A binder at this site on the universal stress protein from Trebonia sp. faced a mixed chemical problem: greasy side chains lay among serines, acidic residues and exposed backbone, and covering a polar group costs energy unless something replaces its water.

The target sequence was: MSTDMPATGDVHLVVGYDGSPPATRALDAAVRLLHGRTGSIEVVYIAHLPAVDMLSADAIAGVEDSFDEVSRDLQAQVRDQLRGREDRWVFARGDGAVPDVLIATAARLRDTHPGDTVAIMVGSSSQAMHRVVGSVAVSLARHADVPIMIVP

The starting design, a 90-residue minibinder, was: MKTKEEKIEIVREFLKSLSNKEAITNSEFIIKQMTEFIESAKEFGFDELANDVKILKEKYIEYVESDNSSAIAIVYLFIEIIKGVLKKLE

The binder met the target through its third and fourth helices. Each mutant was made from the working design, the best so far, and compared with it. Every structure and outcome here reflects a prediction model's view of the interface, not a laboratory measurement.

## Mutant 1: position 52

The first replacement was aspartate 52 to glutamate, in helix 3. Asp52 had rested against target Leu55, Ser56 and Ala59, hydrogen bonding to the backbone and side chain of Ser56. The mutation severely compromised predicted affinity. No reliable pose emerged. Since the charge was unchanged, the extra length probably spoiled the hydrogen-bond geometry.

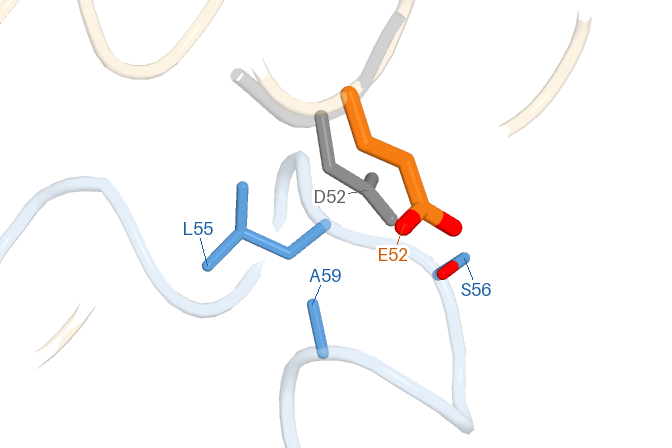
Aspartate 52 (gray) to glutamate (orange), laid onto the earlier pose, with target Leu55, Ser56 and Ala59 (blue). Here and below, any dashes link polar atoms that lie close in one sampled model; some don't hold up in repeat predictions, and the text doesn't count them.

## Mutant 2: positions 46, 48 and 73

This mutant combined phenylalanine 46 to methionine, glutamate 48 to valine and alanine 73 to leucine. Loop residue Phe46 had no lasting contact, Glu48 lay against target Ser56 near Asp58, and Ala73, in helix 4, grazed target Ser66 and Val70. The computed binding outcome was a large gain, and all three replacements entered the working design.

Leu73 nestled against target Ala47, Ser66 and Phe67. Nearby, binder Ser69 gained hydrogen bonds to target Tyr45 and the Ile46 backbone, and binder Ser70 settled on Ala47, all along a target strand. Met46 stayed disengaged, Val48 brushed target Ser56, and binder Tyr63 eased off target Pro50. Filling space and removing charge repulsion plausibly both helped, but neither was isolated.

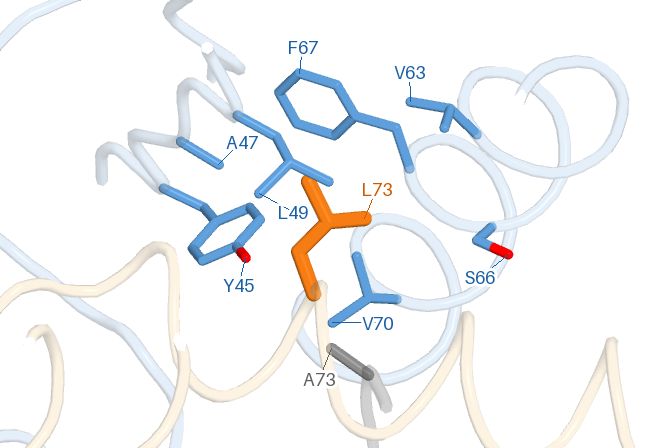
Alanine 73 to leucine, among target residues including Ala47, Ser66 and Phe67.

## Mutant 3: positions 52, 63 and 69

Next came aspartate 52 to leucine, tyrosine 63 to serine and serine 69 to isoleucine. Asp52 had held target Ser56, Tyr63 had skimmed target His48 through Pro50, and Ser69 had bonded to the strand. Predicted affinity fell steeply. The binder could not be placed reliably, perhaps because greasy side chains had displaced hydrogen-bonding ones on both helices.

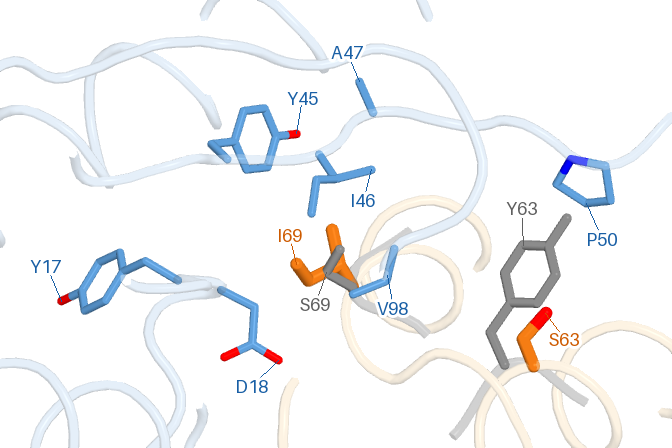
Serine 69 to isoleucine and tyrosine 63 to serine, with target residues including Asp18, Tyr45, Ile46 and Pro50.

## Mutant 4: positions 48, 55 and 76

The replacements were valine 48 to serine, isoleucine 55 to arginine and tyrosine 76 to phenylalanine. Val48 had brushed target Ser56, and Ile55 had covered target Met54 and Leu55. Tyr76 had lain along target Glu69, Val70 and Asp73, hydrogen bonding to Asp73. The combination seemed to hurt modelled binding badly. The pose became uncertain; a charge on a greasy patch and a missing hydroxyl were both plausible causes.

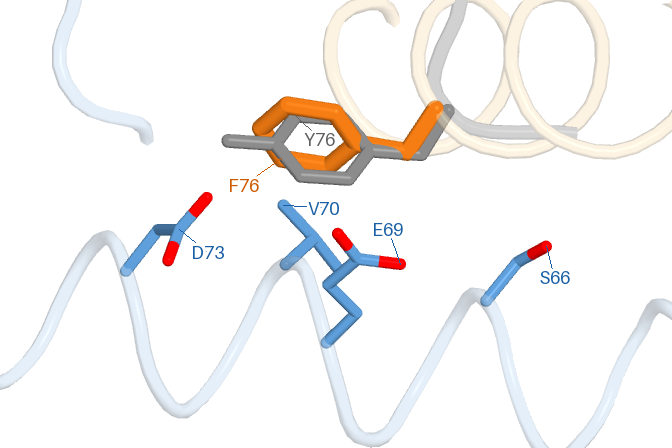
Tyrosine 76 to phenylalanine, laid onto the earlier pose, with target Ser66, Glu69, Val70 and Asp73.

## Mutant 5: position 77

Leucine 77 to serine altered a helix 4 residue seated on target Gly62 and Val63. This form was predicted to perform worse than the working design. Ser77 kept Val63 and hydrogen bonded to target Ser66, and binder Glu80 gained contacts, but binder Ser69 lost its strand bonds and Leu56 left target Leu55. The new polar contact apparently could not repay the lost nonpolar bulk.

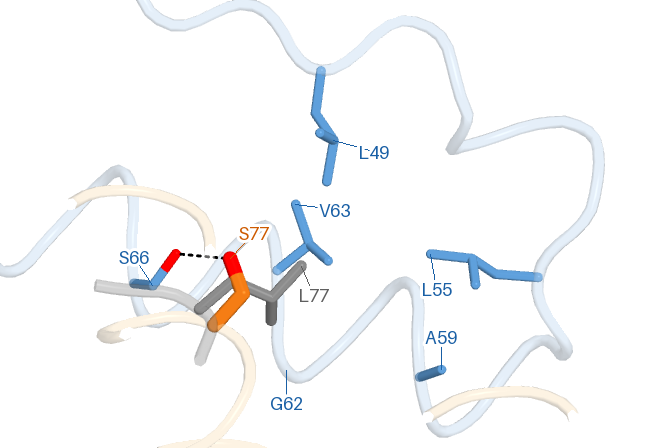
Leucine 77 to serine, with target residues including Gly62, Val63 and Ser66.

## Mutant 6: position 56

Leucine 56 to aspartate changed a helix 3 residue that leaned on target Leu55. The mutation greatly compromised predicted affinity. No dependable pose remained, probably because a carboxylate against leucine would shed water without gaining a partner.

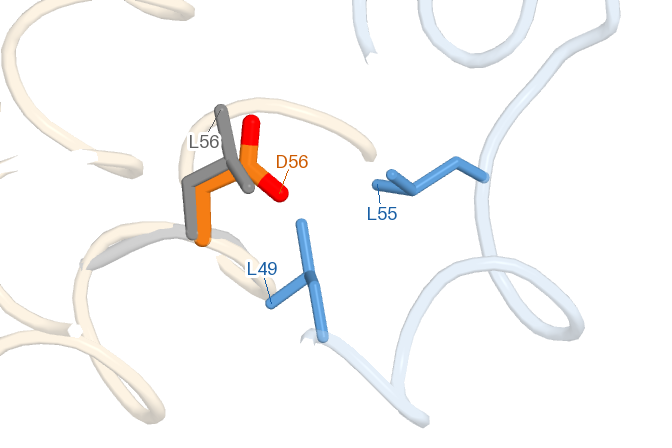
Leucine 56 to aspartate, laid onto the earlier pose, with target Leu49 and Leu55.

## Mutant 7: positions 41, 66 and 74

This mutant joined alanine 41 to leucine, serine 66 to glutamate and isoleucine 74 to valine. Ala41, in helix 2, had no regular target partner, binder Ser66 grazed target Ser135, and Ile74 pressed on target Leu49. The computed outcome was a large loss. Glu66 made a backbone hydrogen bond to target Gln127, but Val74 scarcely reached Leu49, and binder Ser69 and Ser70 lost their strand contacts, suggesting that the binder had shifted.

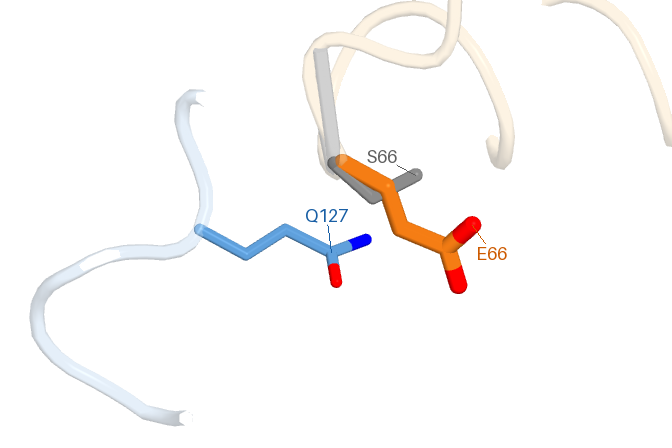
Serine 66 to glutamate beside target Gln127, with the old binder laid onto the new pose.

## Mutant 8: position 52

Aspartate 52 to phenylalanine changed the partner of target Ser56. Expected affinity dropped sharply. There was no trustworthy pose; the ring could not reproduce aspartate's hydrogen bonds and may also have crowded the loop.

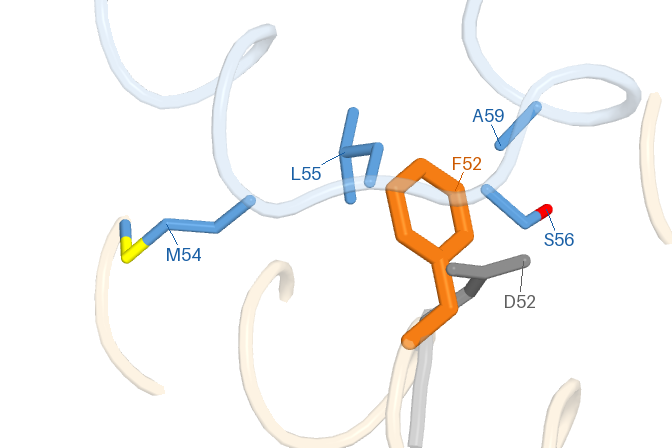
Aspartate 52 to phenylalanine, laid onto the earlier pose, with target Met54, Leu55, Ser56 and Ala59.

## Mutant 9: positions 28, 63 and 76

Glutamate 28 to lysine accompanied tyrosine 63 to phenylalanine and tyrosine 76 to lysine. Glu28 had no persistent contact, Tyr63 skimmed the target's Leu49 loop, and Tyr76 bonded to target Asp73. Together they seemed very harmful to predicted binding. Placement was unreliable. Lysine's charge complemented the nearby target acids, but perhaps could not substitute for a ring.

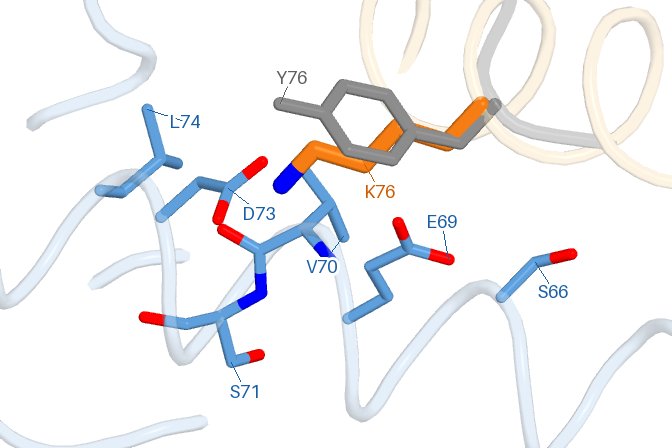
Tyrosine 76 to lysine, laid onto the earlier pose, with target residues including Glu69, Val70 and Asp73.

## Mutant 10: position 76

Tyrosine 76 to leucine exchanged the ring lying across target Glu69, Val70 and Asp73 for a branched chain. In the prediction, this form performed far worse than the working design. It found no convincing pose, suggesting that greasiness alone was insufficient here.

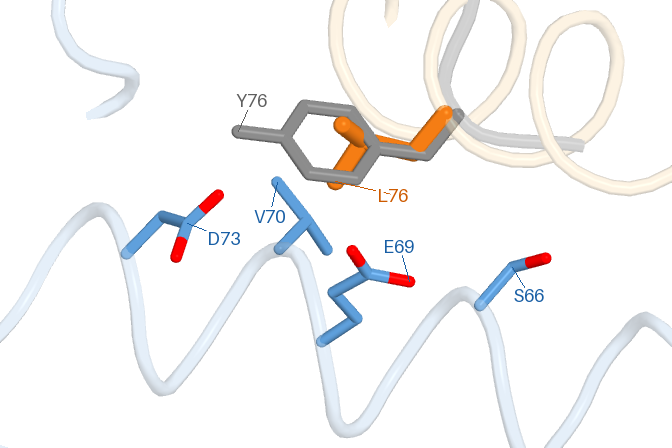
Tyrosine 76 to leucine, laid onto the earlier pose, with target Ser66, Glu69, Val70 and Asp73.

## Mutant 11: positions 52, 73 and 80

The replacements were aspartate 52 to histidine, leucine 73 to threonine and glutamate 80 to asparagine. Asp52 had held target Ser56, Leu73 had covered target Ala47, Ser66 and Phe67, and Glu80 had sat near target Glu69. The set strongly compromised predicted affinity.

His52 kept the bond to Ser56's backbone but not its side chain. Thr73 retained Phe67 and bonded to target Tyr45, while Asn80 bonded to target Ser66 and Glu69. Although contacts appeared elsewhere, binder Ser69 and Ser70 lost theirs with the strand. The losses presumably outweighed the gains.

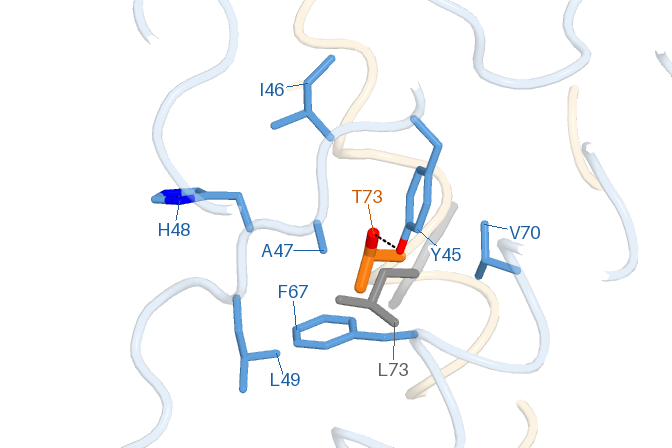
Leucine 73 to threonine, with target residues including Tyr45, Ala47 and Phe67.

## Mutant 12: position 76

Tyrosine 76 to phenylalanine, now alone, removed only the hydroxyl that bonded to target Asp73. The modelled outcome was a heavy loss. No secure pose remained, implying that this hydrogen bond mattered and that its removal could have sufficed to explain mutant 4.

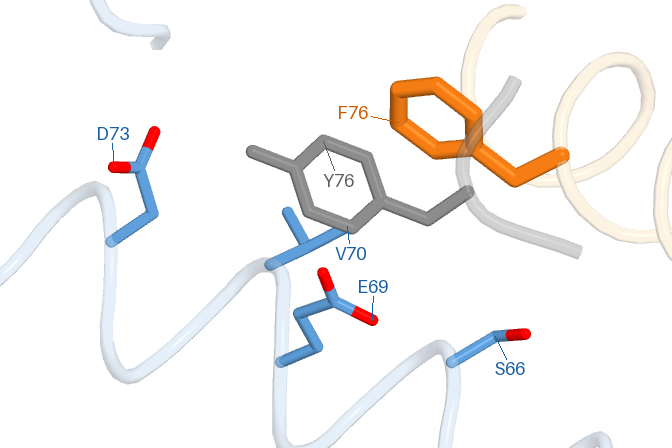
Tyrosine 76 to phenylalanine, with target Ser66, Glu69, Val70 and Asp73.

## Mutant 13: positions 48, 76 and 81

This mutant carried valine 48 to leucine, tyrosine 76 to serine and isoleucine 81 to valine. Val48 and Ile81 had lightly touched target Ser56 and Ala59, respectively, while Tyr76 engaged target Asp73. Predicted affinity fell. The binder adopted a different pose, with Ser76 bonded to target Ser66, Leu48 grazing target Asp53 and Val81 grazing target Leu55. That rearrangement may have cushioned the loss of tyrosine.

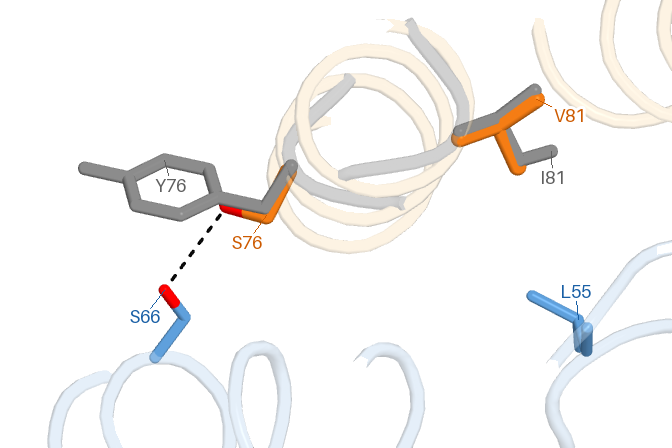
Tyrosine 76 to serine and isoleucine 81 to valine near target Leu55 and Ser66, with the old binder laid onto the new pose.

## Mutant 14: positions 48, 74 and 83

Valine 48 to methionine came with isoleucine 74 to valine and lysine 83 to histidine. Ile74 had rested on target Leu49, while Val48 and Lys83 only brushed target Ser56 and Glu69. The trio seemed to damage computed binding greatly. The pose was unresolved. As in mutant 7, shortening Ile74 was a suspect, though an unproven one.

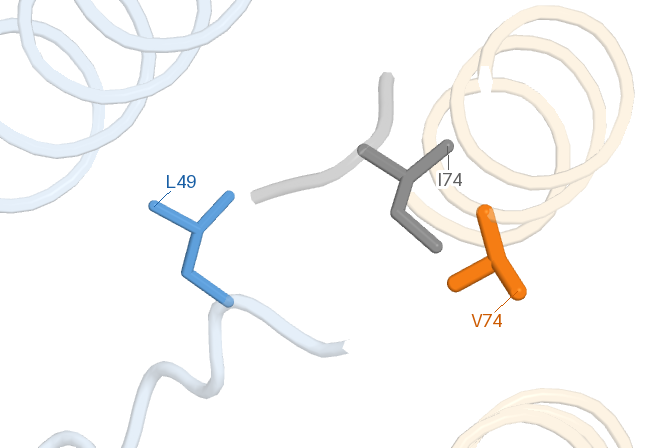
Isoleucine 74 to valine, with target Leu49.

## Mutant 15: position 67

Aspartate 67 to serine altered a loop residue that just reached target Ser125. This form was predicted to perform far worse than the working design. Ser67 had no stable contact, and binder Ser69 and Ser70 let go of the strand. Aspartate's faint contact did not explain so large an effect; it may have steadied the start of helix 4.

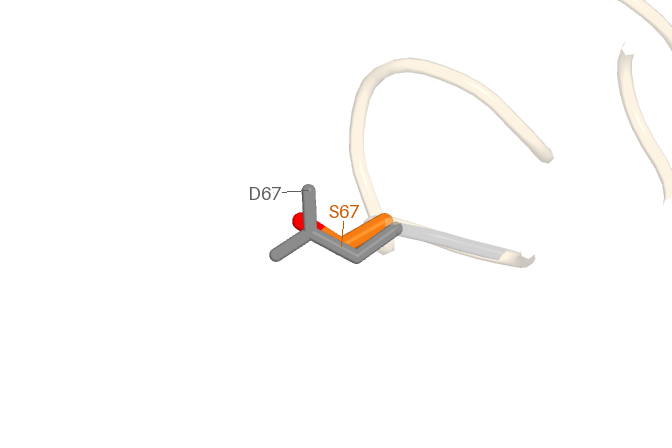
Aspartate 67 to serine, with the old binder laid onto the new pose and no target residue close enough to draw.

## Mutant 16: positions 48, 55 and 70

The replacements were valine 48 to isoleucine, isoleucine 55 to valine and serine 70 to aspartate. Val48 had grazed target Ser56, Ile55 had covered target Met54 and Leu55, and Ser70 had touched target Ala47 while bonding to the target's His48 backbone. The mutations severely compromised expected affinity. Ile48 and Val55 preserved their contacts, but Asp70 scarcely met His48, Ser69 lost its strand bonds and binder Ile72 left target Tyr45. The new carboxylate was the likeliest cause, though it was not isolated.

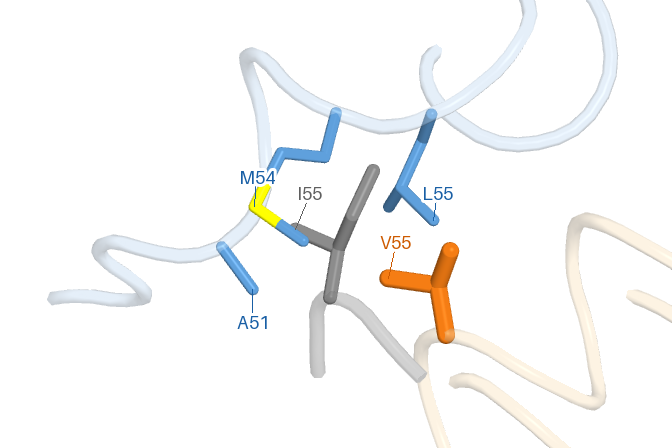
Isoleucine 55 to valine, with target Ala51, Met54 and Leu55.

## Mutant 17: position 80

Glutamate 80 to asparagine changed the helix 4 acid near target Glu69. The predicted binding outcome was a gain, and this mutant became the working design. Asn80 hydrogen bonded to target Ser66 and Glu69, probably turning repulsion into attraction. Its companions in mutant 11 had apparently masked the benefit.

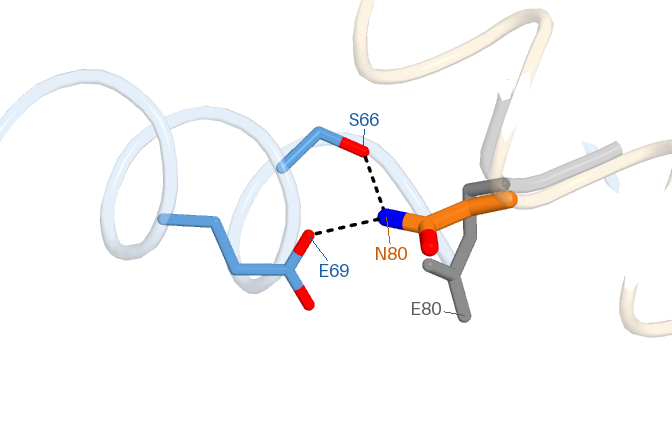
Glutamate 80 to asparagine, with target Ser66 and Glu69.

## What the predictions favored

Mutant 17 was the best design overall, predicted to bind far better than the start. It carried Met46, Val48, Leu73 and Asn80.

Its sequence was: MKTKEEKIEIVREFLKSLSNKEAITNSEFIIKQMTEFIESAKEFGMDVLANDVKILKEKYIEYVESDNSSAILIVYLFINIIKGVLKKLE

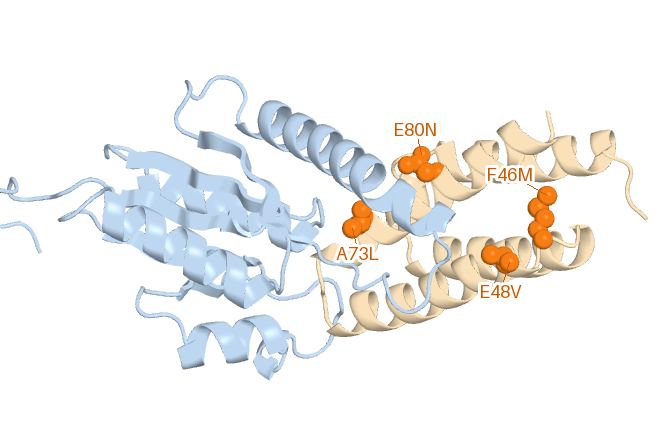
The final complex, with the target pale blue, the binder pale orange and side chains that differ from the start as orange spheres.

The predictions favored nonpolar contacts bordered by precise hydrogen bonds. On binder helix 3, that meant a short carboxylate, Asp52, for target Ser56, and greasy Ile55 and Leu56 over the target's Met54 and Leu55 patch. On helix 4, it meant aliphatic bulk: Leu73 at target Ala47 and Phe67, Leu77 at target Gly62 and Val63, and probably Ile74 at target Leu49. Small, polar Ser69 and Ser70 suited the target strand, apparently supported by binder Asp67. Along the target's acidic helix, Tyr76 supplied both ring and hydroxyl, and neutral Asn80 beat an acid.

The predictions argued against enlarging binder Asp52, replacing Tyr76, putting charge or small polar groups on the greasy contacts, setting acid against acid, and accepting new contacts at the expense of those with the strand.